The target is a glutaredoxin domain-containing protein from Rhabditomorpha: MKLIALFSLATIAMVSGASTKDTKEDEMAARISSDIHSHKVIMYSKTYCPYSKKLKKLLNIYSINDLKVIELDRQKEMKGMQNILKRMTGRSTVPQLFIDGEFVGGHDETRAIEDRGELRKMLERARAL

The starting antibody Fv has a heavy chain (HC) and a light chain (LC), each numbered sequentially: VH: EVQLVESGGGLVQPGGSLKLSCAASGFTFSDYRMNWVRQAPGKGLEWVARILSTSFYVDTYYADSVKDRFTISRDDSKNTAYLQMNNLKTEDTAVYYCARNSRRYRHSIDYWGQGTLVTVSS VL: QTVVTQEPSLTVSPGGTVTLTCGSSTGANILWISVNWVQQKPGQAPRGLIGSSIFRLSGTPARFSGSLLGGKAALTLSGVQPEDEAEYYCLLVSRSSAVFGGGTKLTVL

This is the structural model for those sequences.
């Protein structure tokens, strides 16, 4: 069907018929995108992951005024959420940290940034301190 | 009530310079990122520049088409953003809008001024 | 160089439903990009409608909704009113840049 062919005068506006699975996936992707862009600092985590725990400890050095932590292992839709994050970042693992809407990495990348003295600057630019 | 009022537009010859102002009111100006967006006659919108809110660092970003010719700045004591335009070209002819980023949805533009016309012509 | 693509024009009857789309030349990555929707009526300044892909900004009527749809952003107008006749721009925003689409002219007939 050509988009141009939608000029018919009496045409009732079409309702796009997505499957229930596609609709859930789109809603989940929209929620993840919204959270990443509406929080100054957001971390996707699992409660039992050692590197997620290390990243939380690193971030606790700072008094971050808008840090959201999403524990994927406590979400009904964990697999779906991880699949979307993998498509967004190329990573299938936790933790995944975002500052000011931009992907930073996991624990190792964030530690390297801290060791270079750059993490405070990133948090200040995000108005997270 | 949020208001953004642009001024400083006018007629200028190619190679000339012009400085635009955006006077802001109805919000705490220093907390907000500011943008300039332009619209050539009969054309669509084009983002020009952004200045982040005042903090330890004042970061600026530019569209490639204006980089090195335009400078965005702000004076938080006057609640005013500026766009210094140098080495103007005829393709810079447009209505220039001042626009504010939302604090809640920080990458979103939530309020716009009414615009000021810049005409670059011999 | 990112190009943002929108339908050049669409027509809808009053009371009807229409969906405008916003695609990126770099493909499906738009799912994670912050998208704004902006309305501009003839002779007027632009007005923000949707931020962060799905949230109505202050003063946006409930008949406007934003969504992500198969690797594109979408703006759906349900129960279209004559005053919705305008040009609609999508805008892909990051910390350091912003790219407007070419705009969709919506005609209400």
């Amino acid at each position: 069907m050509k988009l141009i062919a939608l000029f018919s005068l009496a045409t009732i506006a079409m309702v796009s018929g997505a499957s229930t699975k596609d609709t859930k996936e789109d809603e989940m992707a929209a929620r993840i995108s919204s959270d990443i862009h509406s929080h100054k600092v957001i971390m996707y985590s699992k409660t039992y992951c050692p590197y997620s725990k290390k990243l939380k400890k690193l971030l606790n050095i700072y008094s971050i005024n808008d840090l959201k932590v999403i524990e994927l292992d406590r979400q009904k839709e964990m697999k779906g959420m991880q699949n979307i994050l993998k498509r967004m970042t190329g990573r299938s693992t936790v933790p995944q940290l975002f500052i000011d809407g931009e992907f930073v990495g996991g624990h190792d990348e964030t530690r390297a940034i801290e060791d270079r003295g750059e993490l405070r600057k990133m948090l200040e630019r995000a108005r997270a301190l | 009530e949020v208001q953004l009022v642009e001024s400083g537009g006018g007629l200028v010859q190619p190679g000339g310079s012009l400085k635009l102002s955006c006077a802001a009111s109805g919000f705490t100006f220093s907390d907000y990122r500011m943008n300039w967006v332009r619209q050539a006659p009969g054309k669509g919108l084009e983002w020009v520049a952004r200045i982040l809110s005042t903090s330890f660092y004042v970061d600026t970003y530019y569209a490639d088409s204006v980089k090195d010719r335009f400078t965005i700045s702000r004076d938080d004591s006057k609640n005013t953003a500026y766009l210094q335009m140098n080495n103007l070209k005829t393709e810079d002819t447009a209505v220039y809008y001042c626009a504010r980023n939302s604090r809640r949805y920080r990458h979103s533009i939530d309020y716009w001024g009414q615009g000021t016309l810049v005409t670059v012509s011999s | 160089q990112t190009v943002v693509t929108q339908e050049p024009s669409l027509t809808v009857s009053p009371g009807g439903t229409v969906t405008l789309t916003c695609g990126s030349s770099t493909g499906a990555n738009i799912l994670w990009i912050s998208v704004n929707w902006v309305q501009q009526k003839p002779g007027q300044a632009p007005r923000g409608l949707i931020g962060s892909s799905i949230f109505r900004l202050s003063g946006t009527p409930a008949r406007f909704s934003g969504s992500l749809l198969g690797g594109k952003a979408a703006l759906t107008l349900s129960g279209v009113q004559p005053e919705d006749e305008a040009e609609y721009y999508c805008l892909l925003v990051s910390r350091s840049s912003a790219v407007f689409g070419g705009g969709t002219k919506l005609t209400v007939l």

Every structure and binding effect described here is a computational prediction, not a measurement.

Which way does HC Phe56 to Lys shift affinity? Upward; predicted affinity rises. In CDR-H2, phenylalanine only rests against target Glu124, while lysine keeps that contact and adds a salt bridge. The pose shifts, and HC Tyr57 also reaches Glu124. Pairing opposite charges probably explains the gain, and we carry the lysine forward.

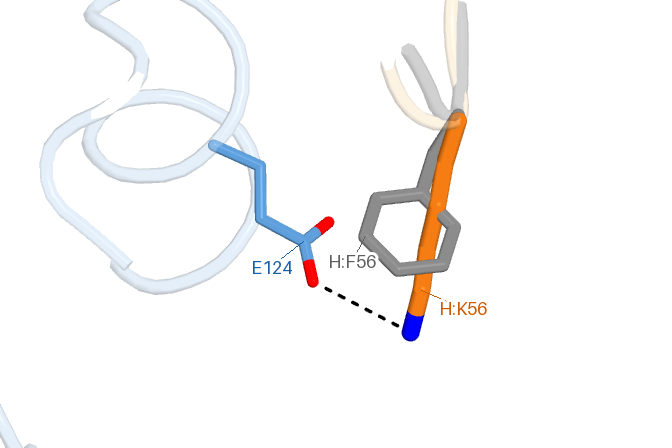
HC Phe56 to Lys beside target Glu124, with the old side chain gray, the new one orange and the target blue. Throughout, dashed lines are the polar contacts of just the one model drawn; the description keeps to bonds found in a majority of the models.

Does HC Arg106 to Gln, together with LC Trp32 to Leu, reduce binding? No, predicted binding increases greatly. In CDR-H3, arginine forms a salt bridge with target Asp100 and contacts His37 and Ala126, but it also lies against positively charged Lys40. Neutral glutamine simply hydrogen-bonds to Asp100. In CDR-L1, leucine keeps tryptophan's contact with target Met88 and adds a backbone hydrogen bond to His37. As the pose shifts, HC His107 also engages target His37. Less repulsion and less bulk may both help, and we keep both mutations.

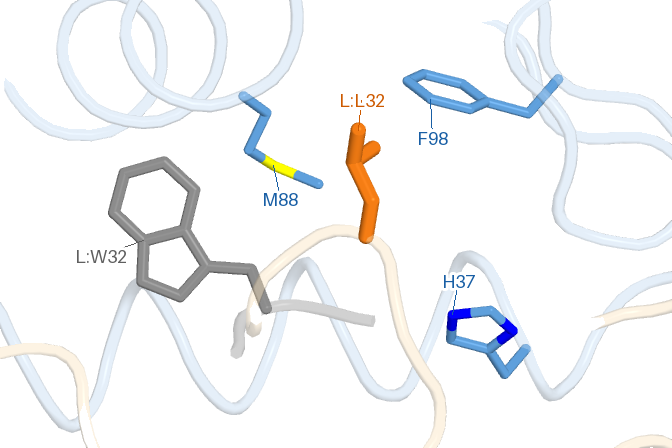
LC Trp32 to Leu near target His37, Met88 and Phe98, with the old binder laid onto the new pose.

What is the effect of HC Val58 to Tyr with HC Gln106 to Arg? Negative, and the predicted loss is large. Neither residue at HC 58, in CDR-H2, steadily touches the target. Arginine regains its salt bridge to target Asp100 but brings its charge close to Lys40, and the pose shifts. It touches more of the target than glutamine does, yet repulsion may outweigh those contacts. We keep neither mutation.

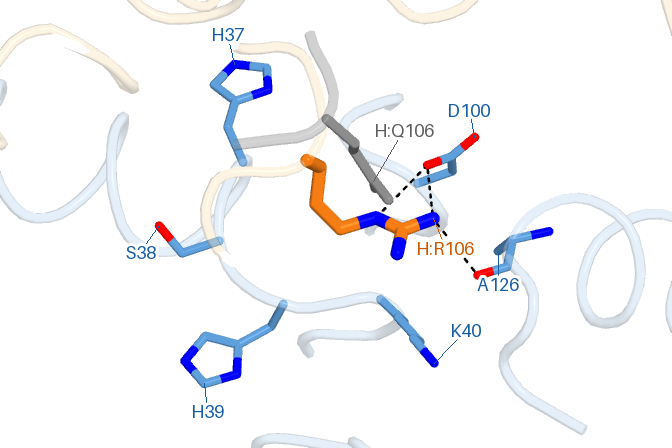
HC Gln106 to Arg among target His37, Ser38, His39, Lys40, Asp100 and Ala126.

Does LC Leu31 to Phe outperform the best design so far? No, it is predicted to underperform. This CDR-L1 leucine nestles against target Ala29, Arg87 and Met88. Phenylalanine preserves the backbone hydrogen bond to target Ser33 but loses the Arg87 contact. A flat ring may fit here less well than a branched chain, so leucine stays.

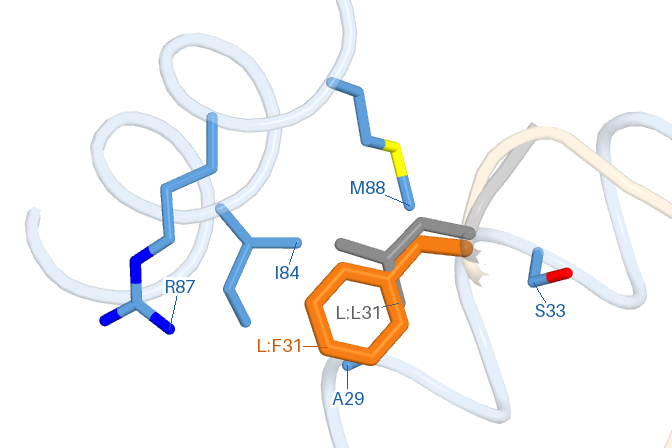
LC Leu31 to Phe among target Ala29, Ser33, Ile84, Arg87 and Met88.

Briefly, what do HC Gln106 to Arg and LC Ala28 to Val do to binding? They severely impair it, by prediction. LC 28, in CDR-L1, makes no lasting contact either way. Arginine again pairs with target Asp100 while lying against Lys40, and HC His107 loses hydrogen bonds to target His37 and Asp100. Arginine has now accompanied two large losses, which makes it the likely cause, although neither design isolates it. We discard both mutations.

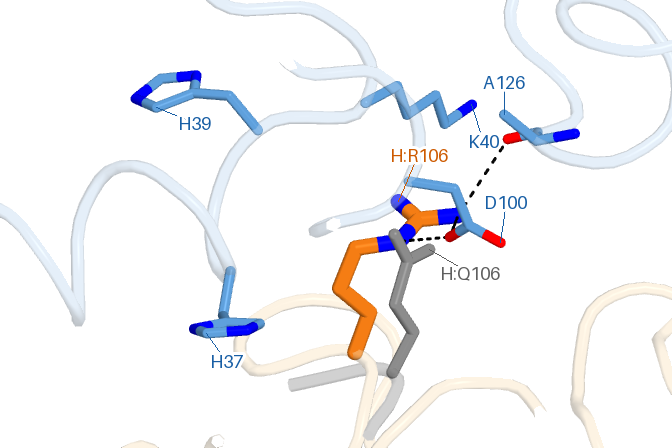
HC Gln106 to Arg beside target His37, His39, Lys40, Asp100 and Ala126.

In which direction does HC Tyr57 to Phe move affinity? Neither; predicted affinity is about the same. The CDR-H2 ring still lies against target Lys121 and Arg125, though it loses Glu124. This suggests that the hydroxyl adds little. With nothing gained, we retain tyrosine.

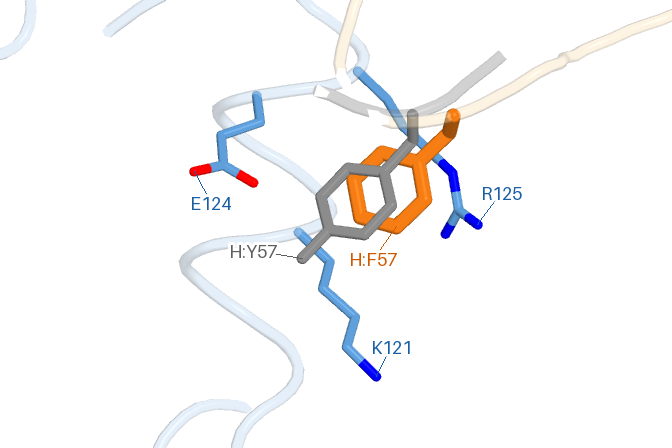
HC Tyr57 to Phe beside target Lys121, Glu124 and Arg125.

Does LC Leu32 to Phe reduce binding? Yes, modelled binding falls. Both residues touch target Met88 and hydrogen-bond to His37 through their backbone, but neighboring LC Leu31 loses target Arg87, and HC Ser53 loses target Arg127. An aromatic ring may be awkward here, which would also fit the earlier design that replaces tryptophan. Leucine remains.

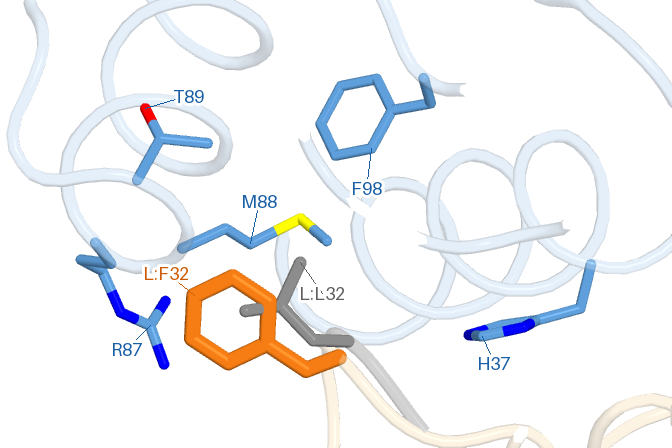
LC Leu32 to Phe near target His37, Arg87, Met88, Thr89 and Phe98.

What verdict describes the effect of LC Ile33 to Phe? Positive; computed binding improves. Isoleucine only grazes target Ser33 and His37, whereas with phenylalanine this CDR-L1 backbone hydrogen-bonds to Ser33. LC Ser52 also gains hydrogen bonds to target Ser34 and Ser38, though some contacts elsewhere lapse. The ring may act indirectly, by changing how the loops sit. We carry it forward.

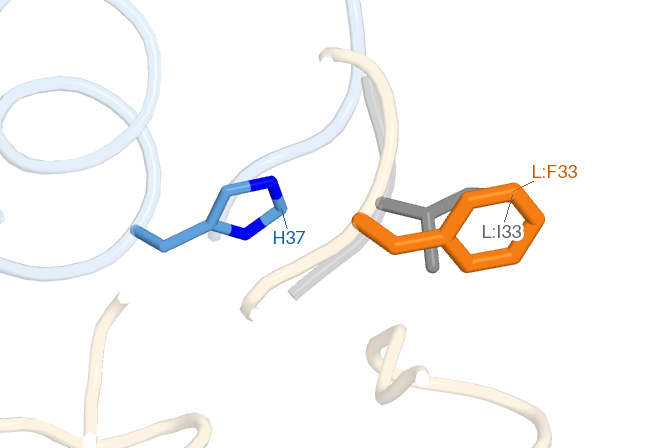
LC Ile33 to Phe beside target His37.

Does HC Arg104 to Asn with LC Asn29 to Val beat the best design so far? No, its predicted binding is far weaker. HC 104, in CDR-H3, only brushes the target before and after. In CDR-L1, asparagine hydrogen-bonds to the backbone of target Arg87, which valine's side chain cannot do. The antibody also adopts a different pose, so we cannot pin the loss on that bond alone. Both mutations are dropped.

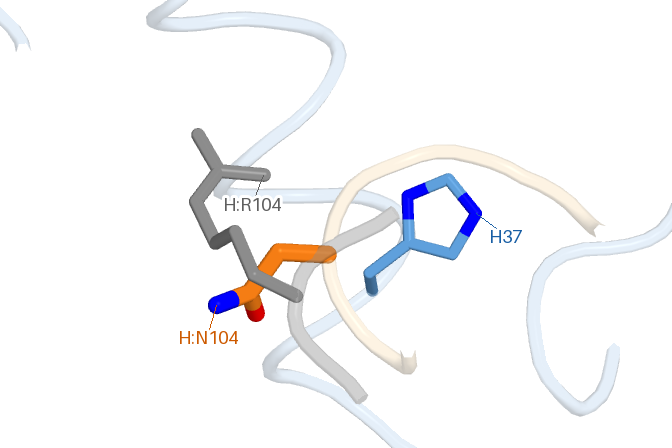
HC Arg104 to Asn near target His37, with the old binder laid onto the new pose.

In short, what does HC Lys56 to Asn do to binding? It has essentially no predicted effect. A hydrogen bond to target Glu124 replaces the salt bridge and packing. Recall that phenylalanine fares worse than lysine: Glu124 seems to want a polar partner, charged or not. We stay with lysine.

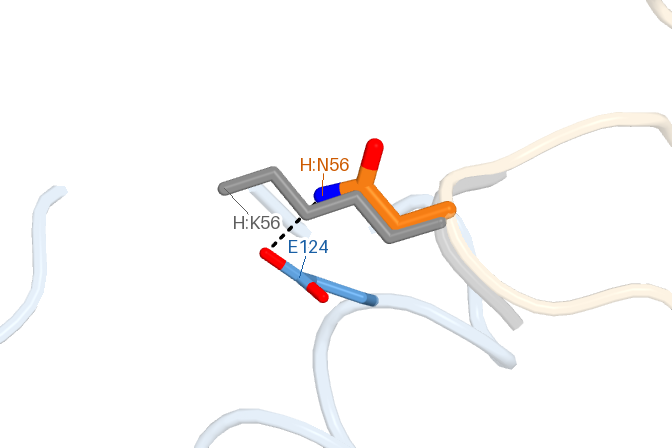
HC Lys56 to Asn beside target Glu124.

Where does HC Arg33 to Lys send affinity? Downward; affinity is expected to drop. Either CDR-H1 residue forms a salt bridge with target Asp100, but the pose shifts and contacts around target Arg127 rearrange, costing HC Asp31 its salt bridge. Arginine's reach and shape apparently matter beyond its charge, so it stays.

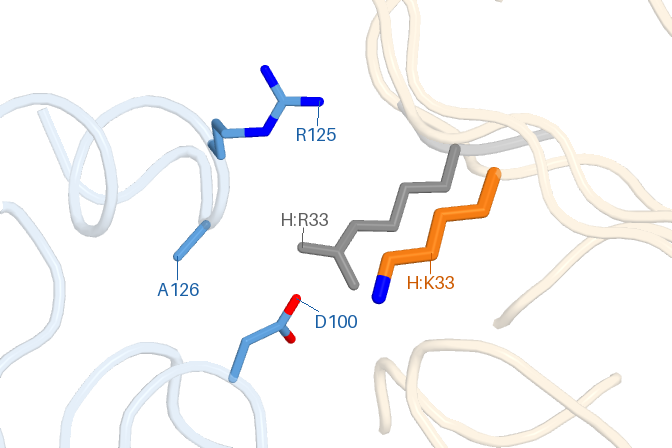
HC Arg33 to Lys near target Asp100, Arg125 and Ala126.

Do HC His107 to Ser and LC Ser52 to Gly weaken binding? Yes, predicted binding falls sharply. The CDR-H3 histidine hydrogen-bonds to both target His37 and Asp100, while the shorter serine scarcely reaches His37. In CDR-L2, glycine keeps the backbone bond to target Ser34 but gives up the packing there and the hydrogen bond to Ser38. Either truncation could contribute, and we keep neither.

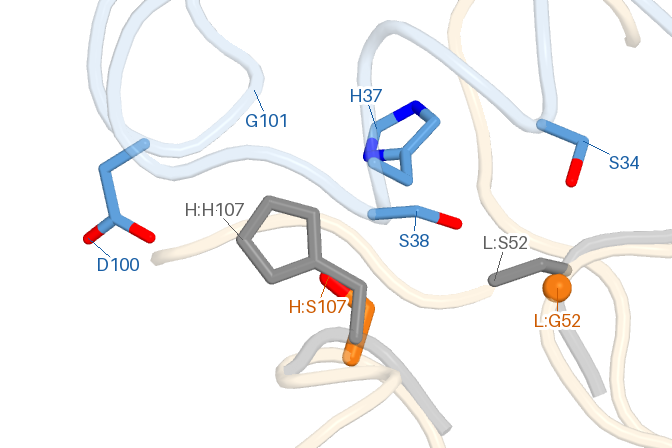
HC His107 to Ser and LC Ser52 to Gly with target Ser34, His37, Ser38, Asp100 and Gly101.

What is the effect of LC Leu31 to Trp with LC Ser52 to Gln? Negative, according to the prediction. Tryptophan adds contacts with target Ile84 and Arg87 but no longer packs against Ser33. Glutamine keeps the hydrogen bond to target Ser38 and trades Ser34 for His37. The contacts do not clearly explain the loss, though it agrees with the earlier result for a ring at LC 31. We set both mutations aside.

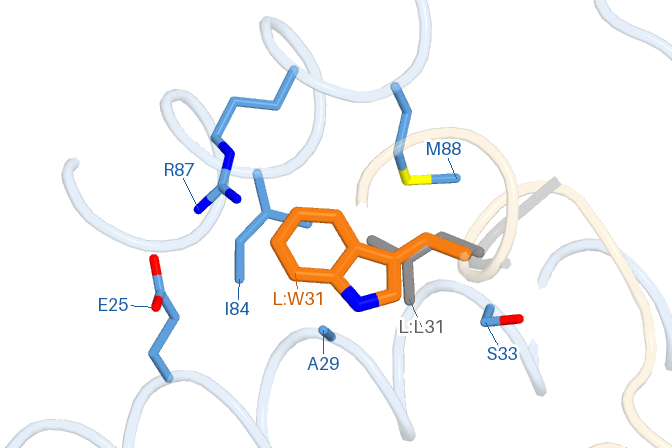
LC Leu31 to Trp among target Glu25, Ala29, Ser33, Ile84, Arg87 and Met88.

Does LC Ser53 to Ile with LC Phe55 to Asn outperform the best design so far? Yes, it is predicted to bind better. Both original CDR-L2 residues merely skim the target. Now isoleucine packs against target Ala30 and asparagine hydrogen-bonds to target Ser34. LC Ser52 loses its hydrogen bonds, but the backbones of LC Phe33 and LC Ser34 gain bonds to target His37. Matching nonpolar with nonpolar and polar with polar plausibly helps, and we keep the pair.

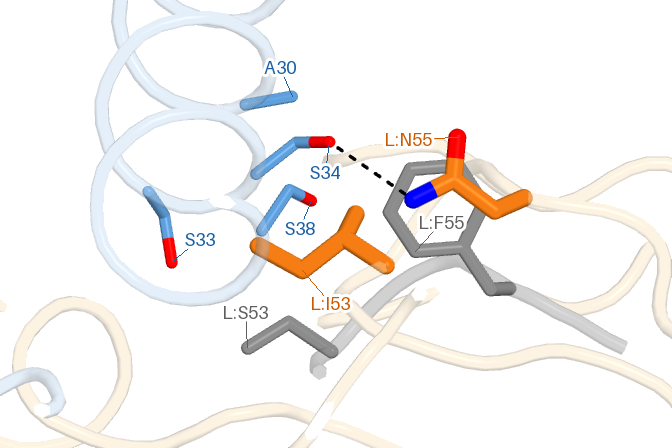
LC Ser53 to Ile and LC Phe55 to Asn beside target Ala30, Ser33, Ser34 and Ser38.

Briefly, what does HC Thr54 to Ile do to binding? Little or nothing, as computed. This CDR-H2 position exchanges a backbone hydrogen bond to target Arg127 for packing against Arg125 and Arg127, while HC Ser53 picks up a backbone bond to Arg127. The changes seem to cancel, and threonine stays.

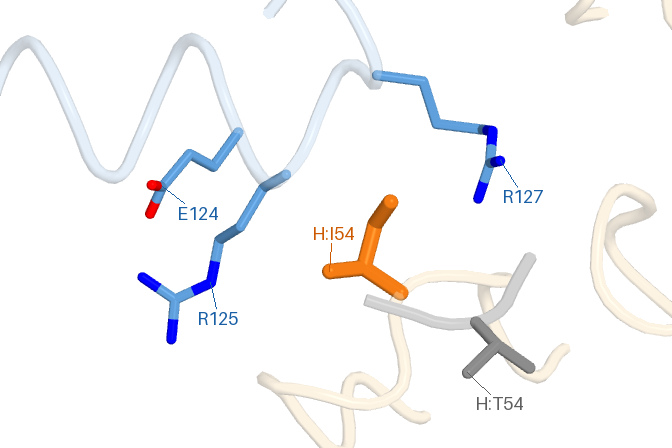
HC Thr54 to Ile near target Glu124, Arg125 and Arg127.

The best design overall carries HC Lys56 and Gln106 with LC Leu32, Phe33, Ile53 and Asn55. It is predicted to bind far better than the start, with a confidently modelled interface.

Its sequence is: VH: EVQLVESGGGLVQPGGSLKLSCAASGFTFSDYRMNWVRQAPGKGLEWVARILSTSKYVDTYYADSVKDRFTISRDDSKNTAYLQMNNLKTEDTAVYYCARNSRRYQHSIDYWGQGTLVTVSS VL: QTVVTQEPSLTVSPGGTVTLTCGSSTGANILLFSVNWVQQKPGQAPRGLIGSIINRLSGTPARFSGSLLGGKAALTLSGVQPEDEAEYYCLLVSRSSAVFGGGTKLTVL

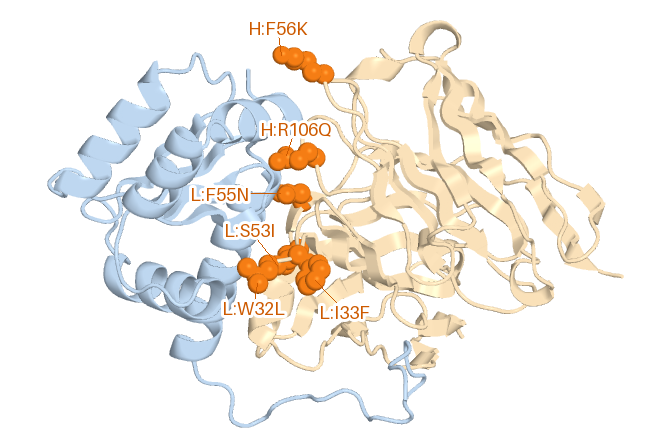
The final complex, with the target pale blue, the binder pale orange and side chains that differ from the start as orange spheres.

So what does this target want from a binder? On the heavy chain, the predictions favor well-placed polar groups: Arg33 for target Asp100, His107 between target His37 and Asp100, and Lys or Asn at 56 for target Glu124. Neutral Gln is favored at HC 106, where it ends up against target Ser38 and the His39 backbone. Either Tyr or Phe serves at HC 57, while HC Asp31 and Asp59 pair with target Arg127 and Arg125.

On the light chain, the predictions favor leucines at 31 and 32 against target Met88, Phe at 33, and the pair of Ile53 and Asn55 facing target Ala30 and Ser34. They argue against aromatic rings at LC 31 and 32, lysine at HC 33, and arginine at HC 106 beside target Lys40. The paired mutations also suggest, less directly, preserving the hydrogen-bonding side chains of HC His107 and LC Asn29.